Designing a nanobody against a four helix bundle protein

The target is a four helix bundle protein from Candidatus Levybacteria.

Target sequence: MNDKGLIDKPQDIAERVFIFVTRVLKMTTQLPRNSINMVLINQIIRSATSIGANIEEARGAHTKTDFTYGMNLAKKEARETCYWLRLIINTNYQLENRLKNLLQENEEIIKILTTIVKSSKTRIFSS

Starting nanobody, numbered sequentially along the chain: QVQLQESGGGLVQAGGSLRLSCAASGNTFGFNIMGWYRQAPGKEREFVAAISRGGSTAYADSVKGRFTISRDNAKNTVYLQMNSLKPEDTAVYYCASGLGKYWGQGTQVTVSS

Backbone model:
Amino acid sequence: MNDKGLIDKPQDIAERVFIFVTRVLKMTTQLPRNSINMVLINQIIRSATSIGANIEEARGAHTKTDFTYGMNLAKKEARETCYWLRLIINTNYQLENRLKNLLQENEEIIKILTTIVKSSKTRIFSS
Amino acid sequence: QVQLQESGGGLVQAGGSLRLSCAASGNTFGFNIMGWYRQAPGKEREFVAAISRGGSTAYADSVKGRFTISRDNAKNTVYLQMNSLKPEDTAVYYCASGLGKYWGQGTQVTVSS
Repeated sequence: MNDKGLIDKPQDIAERVFIFVTRVLKMTTQLPRNSINMVLINQIIRSATSIGANIEEARGAHTKTDFTYGMNLAKKEARETCYWLRLIINTNYQLENRLKNLLQENEEIIKILTTIVKSSKTRIFSS
Repeated sequence: QVQLQESGGGLVQAGGSLRLSCAASGNTFGFNIMGWYRQAPGKEREFVAAISRGGSTAYADSVKGRFTISRDNAKNTVYLQMNSLKPEDTAVYYCASGLGKYWGQGTQVTVSS
């Protein structure tokens, strides 16, 4: 609710996601380099970076329908990122306290993207 | 700088399958979302499917369960597997990147009854 440090506009969401993804990338450098973590690192990097990239492409869309599809793809990547982050937390318990705020931010990003997608769909049917 | 080349279109009987391919070159920002649109005679171009670089997908309601989009990021290629084809799927299919920022030339798909 308090908007200090939060971004709740489409433009603000792009910057908020950029910051979040940067935090995810930095976190991956702190994980032990074992075979399990290497799989999880590869997966979360792929999904997290896609969140921001999809938002940037959606912002360039020419139609509200295309914008909605692009933002929905970003939401799906954010949900996948959340799953990988939960696995990392559960397999690297020494980082749990550090990572719980990152997980909370991921959940907030999902909520924001969900609201954006719902708002865009409502406007699509007005013709 | 982005070039998209579709292939795999053709004539097929209802109930049949086709696999479309789209080779992308230019390796630009526009490769994050790749997809397919189609345009039937006398109709507007419509969204079919899209796939993000991360692998998440979206489909138009009319094709859900019958079409599958996939991509090979190493080859910069996106695919559309079309199963259980119906005559109403007849259209020119266009590969697109960046949610319609760049377009291919299109490939004809004709589904006969």

All structures and changes in binding described here are computed predictions, not measurements.

The first mutant changes G to L at position 98, in CDR3, where the glycine only grazes the target's E57. The predicted effect on binding, judged against the starting baseline, is a large reduction. No reliable bound arrangement emerges, which suggests that there is too little room here for leucine.

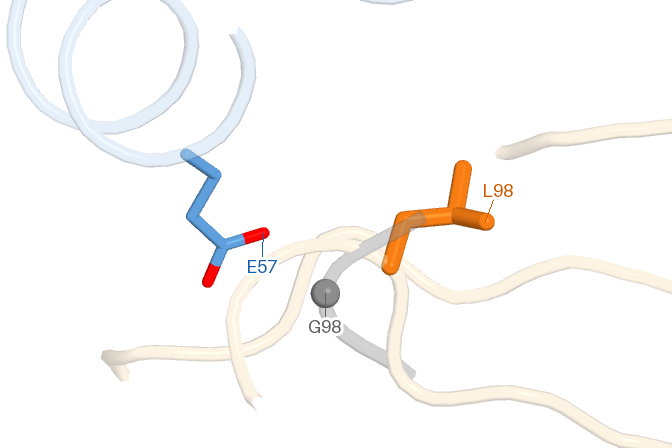
G to L at position 98, overlaid on the baseline pose near target E57, with the old residue gray, the new one orange and the target's residues blue. In every panel, a dashed line is a polar contact in that particular model; a bond that most other predictions lack is treated as absent in the text.

In CDR1, N32 rests against target A53 and E57 and makes a backbone hydrogen bond to E57. The mutant with N to S at position 32 shows improved predicted binding and becomes the baseline. Serine keeps the A53 contact and the backbone bond, and adds a hydrogen bond to target N54. Its short side chain probably places a polar group where the helix can use it.

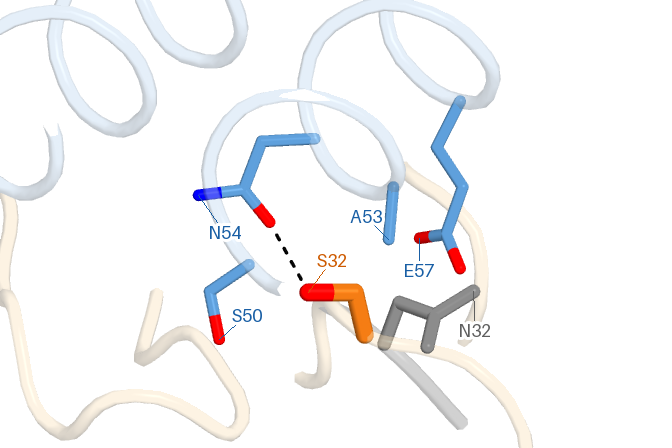
N to S at position 32, with target A53, N54 and E57.

The next change is S to T at position 52, in CDR2, where serine hydrogen bonds to target E77. In the model, this greatly impairs recognition of the target, and the nanobody has no dependable placement. Threonine retains a hydroxyl, so its extra methyl group is the likely difficulty.

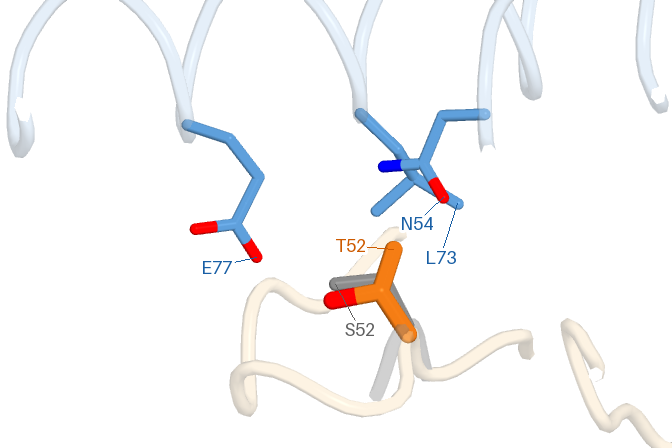
S to T at position 52, overlaid on the baseline pose near target N54, L73 and E77.

Also in CDR2, G54 forms backbone hydrogen bonds to target R46 and S50. Relative to the baseline, G to N at position 54 makes the predicted interaction much weaker. The model cannot settle on a complex. Glycine allows close approach and unusual backbone angles, and the loop may need either.

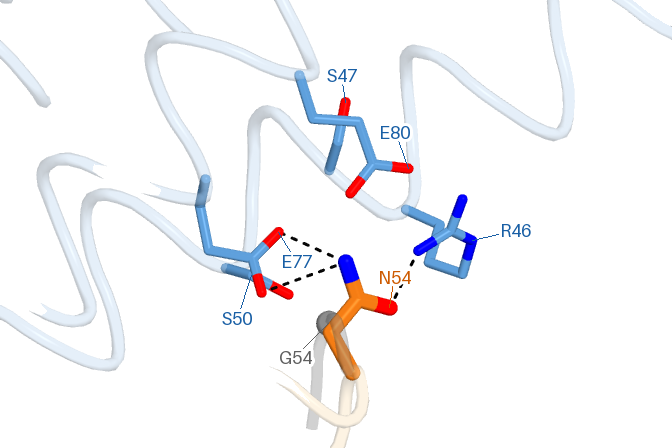
G to N at position 54, with target R46, S50 and E77.

I33, in CDR1, lies against target N54, E57 and L73, and its backbone bonds to E57. Changing I to M at position 33 is expected to lower affinity sharply. The binding geometry becomes uncertain. Both residues are hydrophobic, so the compact, branched shape of isoleucine may be what counts.

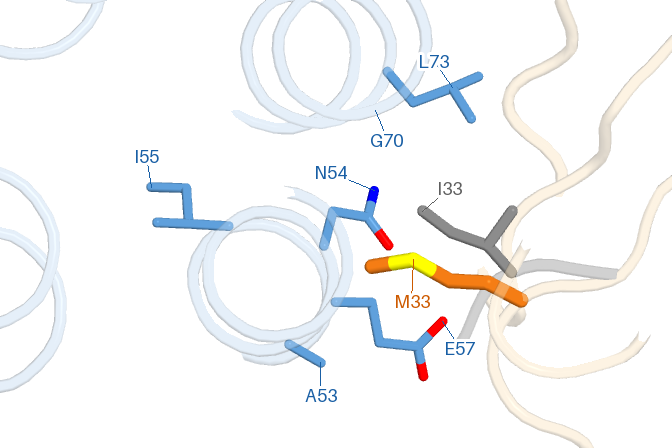
I to M at position 33, overlaid on the baseline pose near target N54, E57 and L73.

The nanobody's A58, at the end of CDR2, touches target Y69 and L73. For A to Y at position 58, the predicted consequence for complex formation is a large loss. Tyrosine keeps both contacts and also reaches target N72, so the contacts do not explain the result. Touching more of the target is no guarantee of a better design.

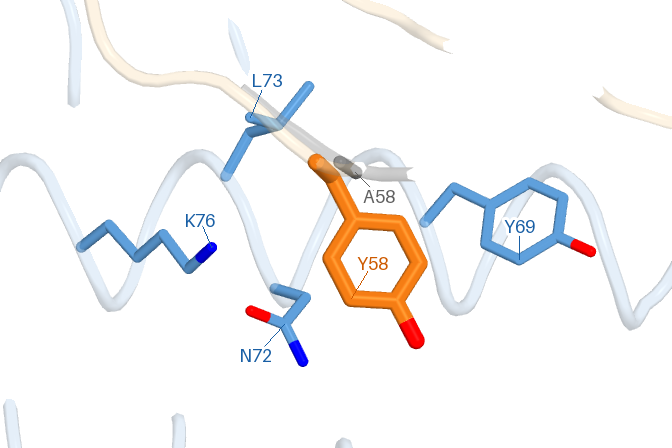
A to Y at position 58, with target Y69, N72, L73 and K76.

In CDR3, L99 sits against the target's A58 and D66. The effect of L to P at position 99 on predicted binding is a steep reduction, and no trustworthy complex is found. Proline shortens the hydrophobic side chain and restricts the backbone, either of which could unseat the loop.

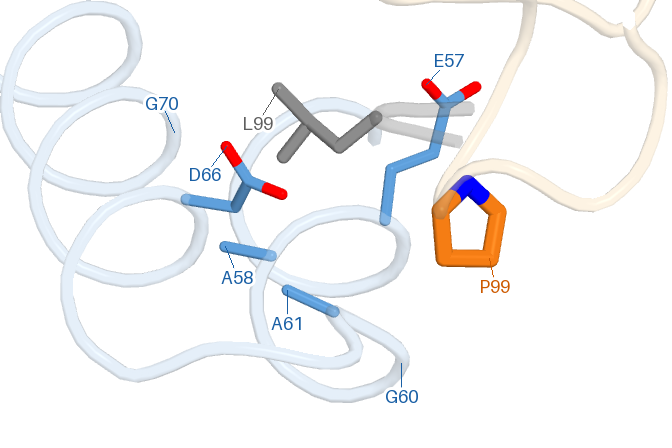
L to P at position 99, overlaid on the baseline pose near target A58, A61 and D66.

The mutant with S to G at position 52 removes the hydroxyl that bonds to target E77. It shows greatly reduced binding in the model. Glycine only brushes target N54 and L73. Elsewhere, the nanobody's S32 loses its bonds to N54 and E57, and its A58 loses contact with L73. S52 thus appears to steady the wider interface.

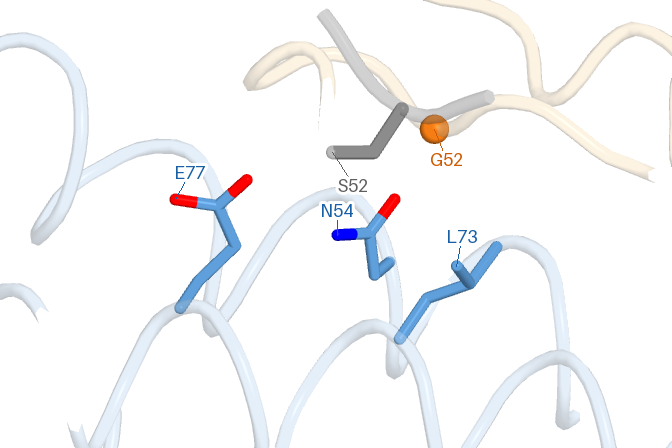
S to G at position 52, with target N54, L73 and E77.

The baseline's S32 touches target A53 and hydrogen bonds to N54 and, through its backbone, to E57. According to the model, S to F at position 32 severely impairs recognition. No convincing binding mode remains. The ring cannot replace the hydroxyl's bond and is probably too large to sit so near the helix.

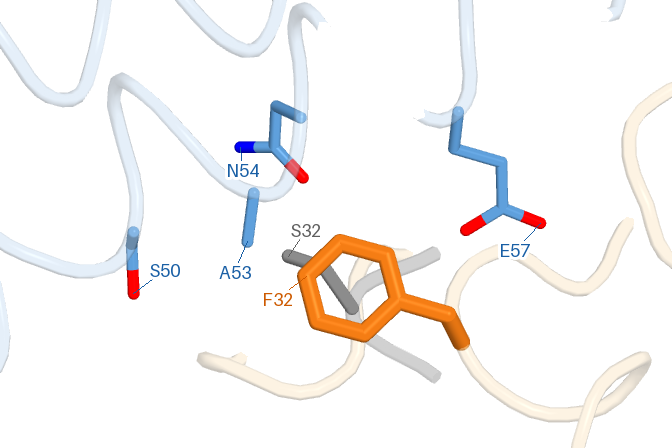
S to F at position 32, with target A53, N54 and E57.

G100, in CDR3, makes only glancing contact with H62 in a target loop. Changing G to N at position 100 makes the predicted interaction far weaker than the baseline's. Asparagine skims target H62 and D66, and the nanobody's S32 gains contact with E57. These small differences do not account for the loss, although CDR3 may depend on glycine's flexibility.

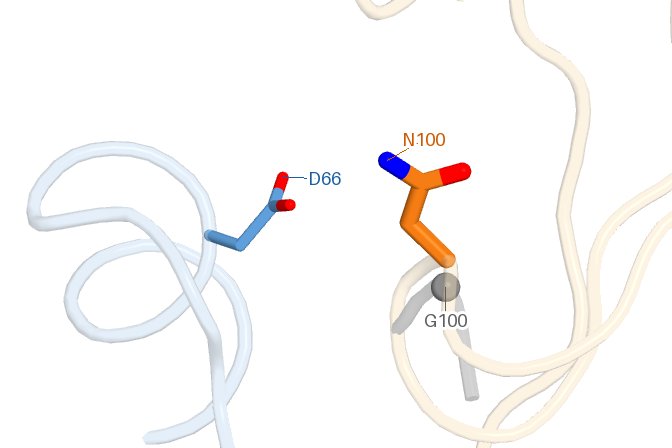
G to N at position 100, with target D66.

Another mutant changes A to E at position 58, replacing the methyl group that touches target Y69 and L73. This is predicted to boost affinity, and the mutant becomes the baseline, with S32 retained. Glutamate keeps both contacts, lies against and hydrogen bonds to target N72, and forms a salt bridge with K76. The nanobody's S56 also gains a bond to the backbone of L73. Tyrosine reached N72 too, so the benefit probably comes from polar and charge pairing more than from size.

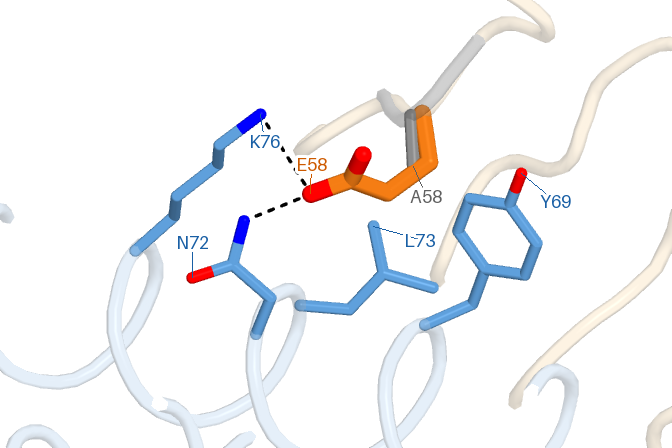
A to E at position 58, with target Y69, N72, L73 and K76.

S56, in CDR2, rests on target K76 and E77. It bonds to the backbone of L73, and to E77 through both its side chain and its backbone. With S to D at position 56, the predicted consequence for complex formation is a loss. Aspartate keeps the packing and its backbone bond but gives up the other bonds, and its charge lies close to target E77 and E80. Repulsion probably outweighs any attraction to K76.

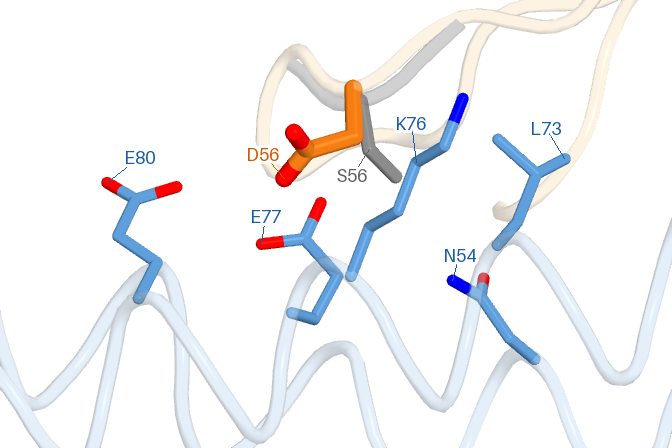
S to D at position 56, with target K76, E77 and E80.

The change S to R at position 52 swaps the hydroxyl bonded to target E77 for a long, positive side chain. The modelled effect on binding is a large reduction, with no well-defined complex. Despite its complementary charge, arginine probably cannot fit. Together with threonine and glycine, it suggests that this site needs both a hydroxyl and very little bulk.

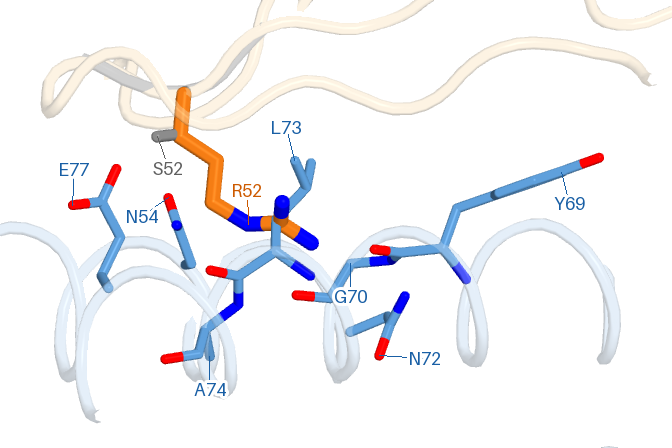
S to R at position 52, overlaid on the baseline pose near target N54, L73 and E77.

The mutant with S to Y at position 32 replaces the serine that touches target A53 and bonds to N54 and E57. It shows much poorer predicted binding. Tyrosine lies against A53 and E57 but makes neither hydrogen bond. A hydroxyl at the far end of a ring is apparently no substitute for one near the backbone.

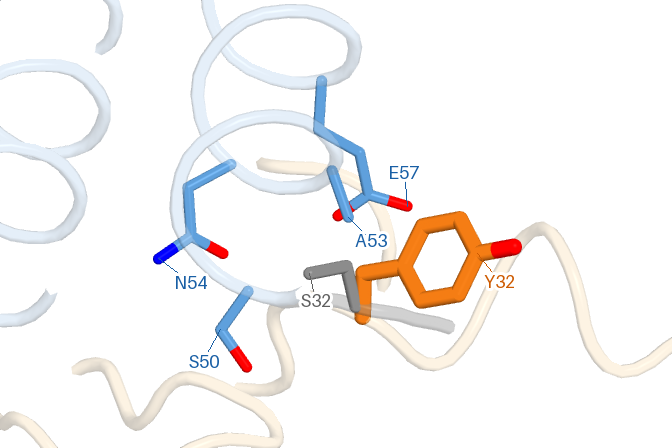
S to Y at position 32, with target A53, N54 and E57.

G30, in CDR1, has only a faint contact with target E57. In the model, G to S at position 30 leaves recognition essentially intact, and the baseline is kept. Serine makes no consistent contact with the target, so this position probably lies outside the working interface.

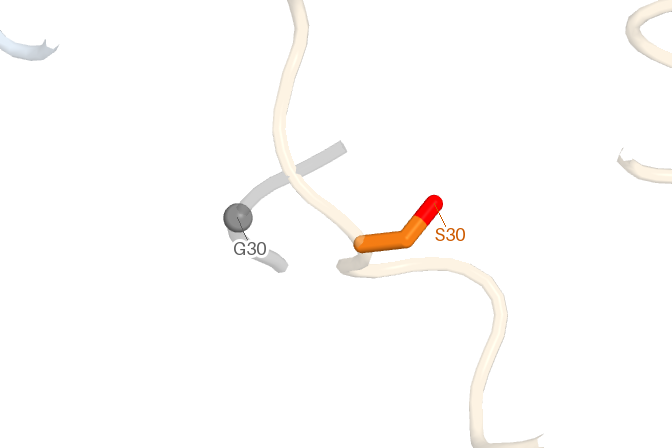
G to S at position 30, with the baseline overlaid on the mutant's pose and no target residue near enough to draw.

The next mutant changes S to N at position 56, where serine rests on target K76 and E77 and bonds to E77 and the L73 backbone. The predicted interaction becomes stronger, and N56 joins S32 and E58 in the baseline. Asparagine gives up the bond to L73 but keeps the other contacts and adds a hydrogen bond to target E80. It is about the size of aspartate, yet its neutral amide can donate hydrogen bonds to both glutamates, which likely explains the opposite outcomes.

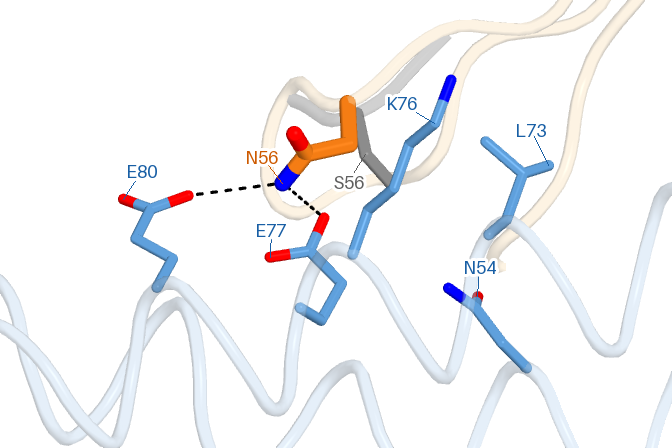
S to N at position 56, with target K76, E77 and E80.

Changing G to Y at position 54 puts a ring on the residue whose backbone bonds to target R46 and S50. This is expected to lower affinity. Tyrosine leans on R46, but both backbone bonds disappear. The nanobody's I33 gains contact with E57, while its F31, S52 and G55 lose hydrogen bonds to target E57, N54 and E77, respectively. The side chain seems to shift the loop out of place.

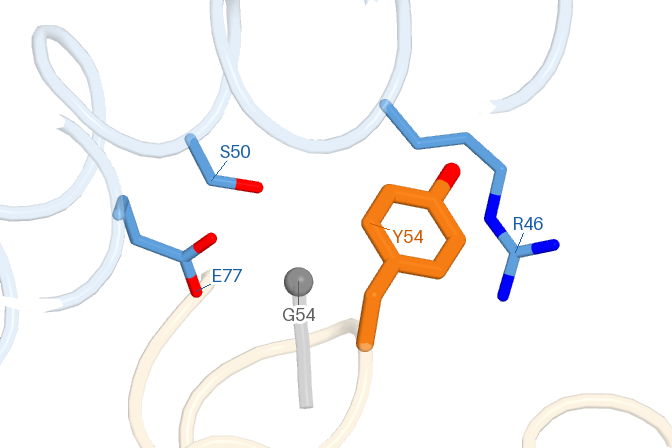
G to Y at position 54, with target R46, S50 and E77.

In the current baseline, S32 both touches target A53 and E57 and bonds to N54 and E57. For S to L at position 32, the predicted consequence for complex formation is a heavy loss. Of these, leucine retains only the packing against E57. The nanobody's I33 gains contact with E57, but its F31, S52 and G55 again lose hydrogen bonds. As with the aromatic residues, bulk here probably holds the nanobody away from the helix.

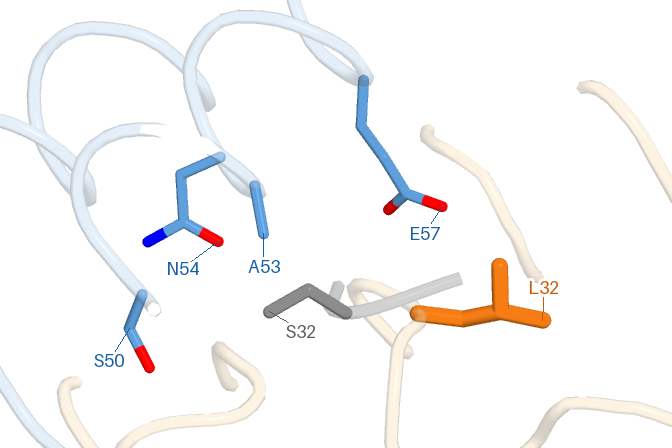
S to L at position 32, with target A53, N54 and E57.

The change G to E at position 54 adds a negative charge to the residue whose backbone bonds to target R46 and S50. The predicted effect on binding is a large reduction. Glutamate touches R46 and E77 and forms a salt bridge with R46, but both backbone bonds are lost. Although the nanobody's I33 gains contact with E57, its S32 leaves A53, and its S52 and G55 lose bonds to N54 and E77. One salt bridge apparently cannot replace the close fit that glycine permits.

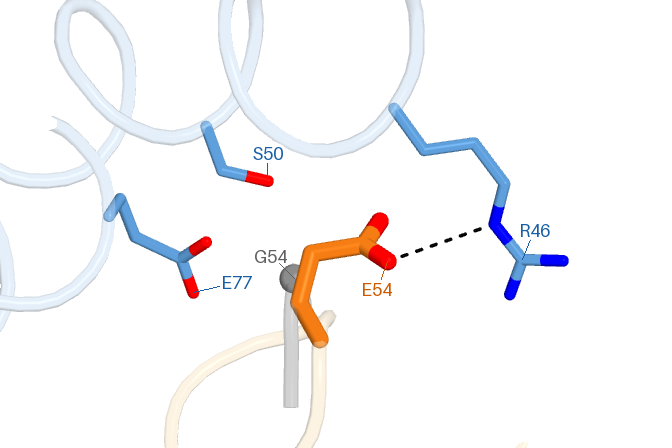
G to E at position 54, with target R46, S50 and E77.

The best design carries N to S at position 32, A to E at position 58 and S to N at position 56. It is predicted to bind far better than the starting nanobody, and its interface is modelled with confidence.

Final sequence: QVQLQESGGGLVQAGGSLRLSCAASGNTFGFSIMGWYRQAPGKEREFVAAISRGGNTEYADSVKGRFTISRDNAKNTVYLQMNSLKPEDTAVYYCASGLGKYWGQGTQVTVSS

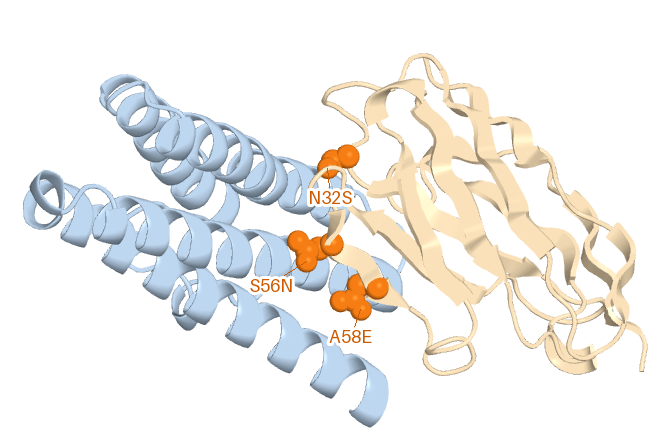
The final complex, with the target pale blue, the nanobody pale orange and the side chains that differ from the start shown as orange spheres.

On this target, the predictions favor a close fit held by hydrogen bonds. In CDR1, the backbone of positions 31 to 33 bonds to target E57. Position 32 does best with a small polar serine that reaches target N54, and position 33 favors isoleucine over methionine against N54 and L73.

In CDR2, the predictions favor serine at 52 for target N54 and E77, and glycine at 54 for backbone bonds to R46 and S50. The backbones of the nanobody's G55 and T57 bond to E77 and K76, respectively. Position 56 suits a neutral hydrogen bond donor facing E77 and E80, whereas position 58 suits a glutamate that pairs with N72 and K76.

In CDR3, L99 supplies hydrophobic contact with target A58, A61 and D66, with glycine preferred on either side. Framework residues Y37 and F47 meet target D66 and Y69, although neither has been varied.

The predictions disfavor bulky residues at 32, departures from serine at 52 or glycine at 54, a negative charge at 56, tyrosine at 58 and proline at 99. A new contact appears most useful when it preserves the surrounding network of hydrogen bonds.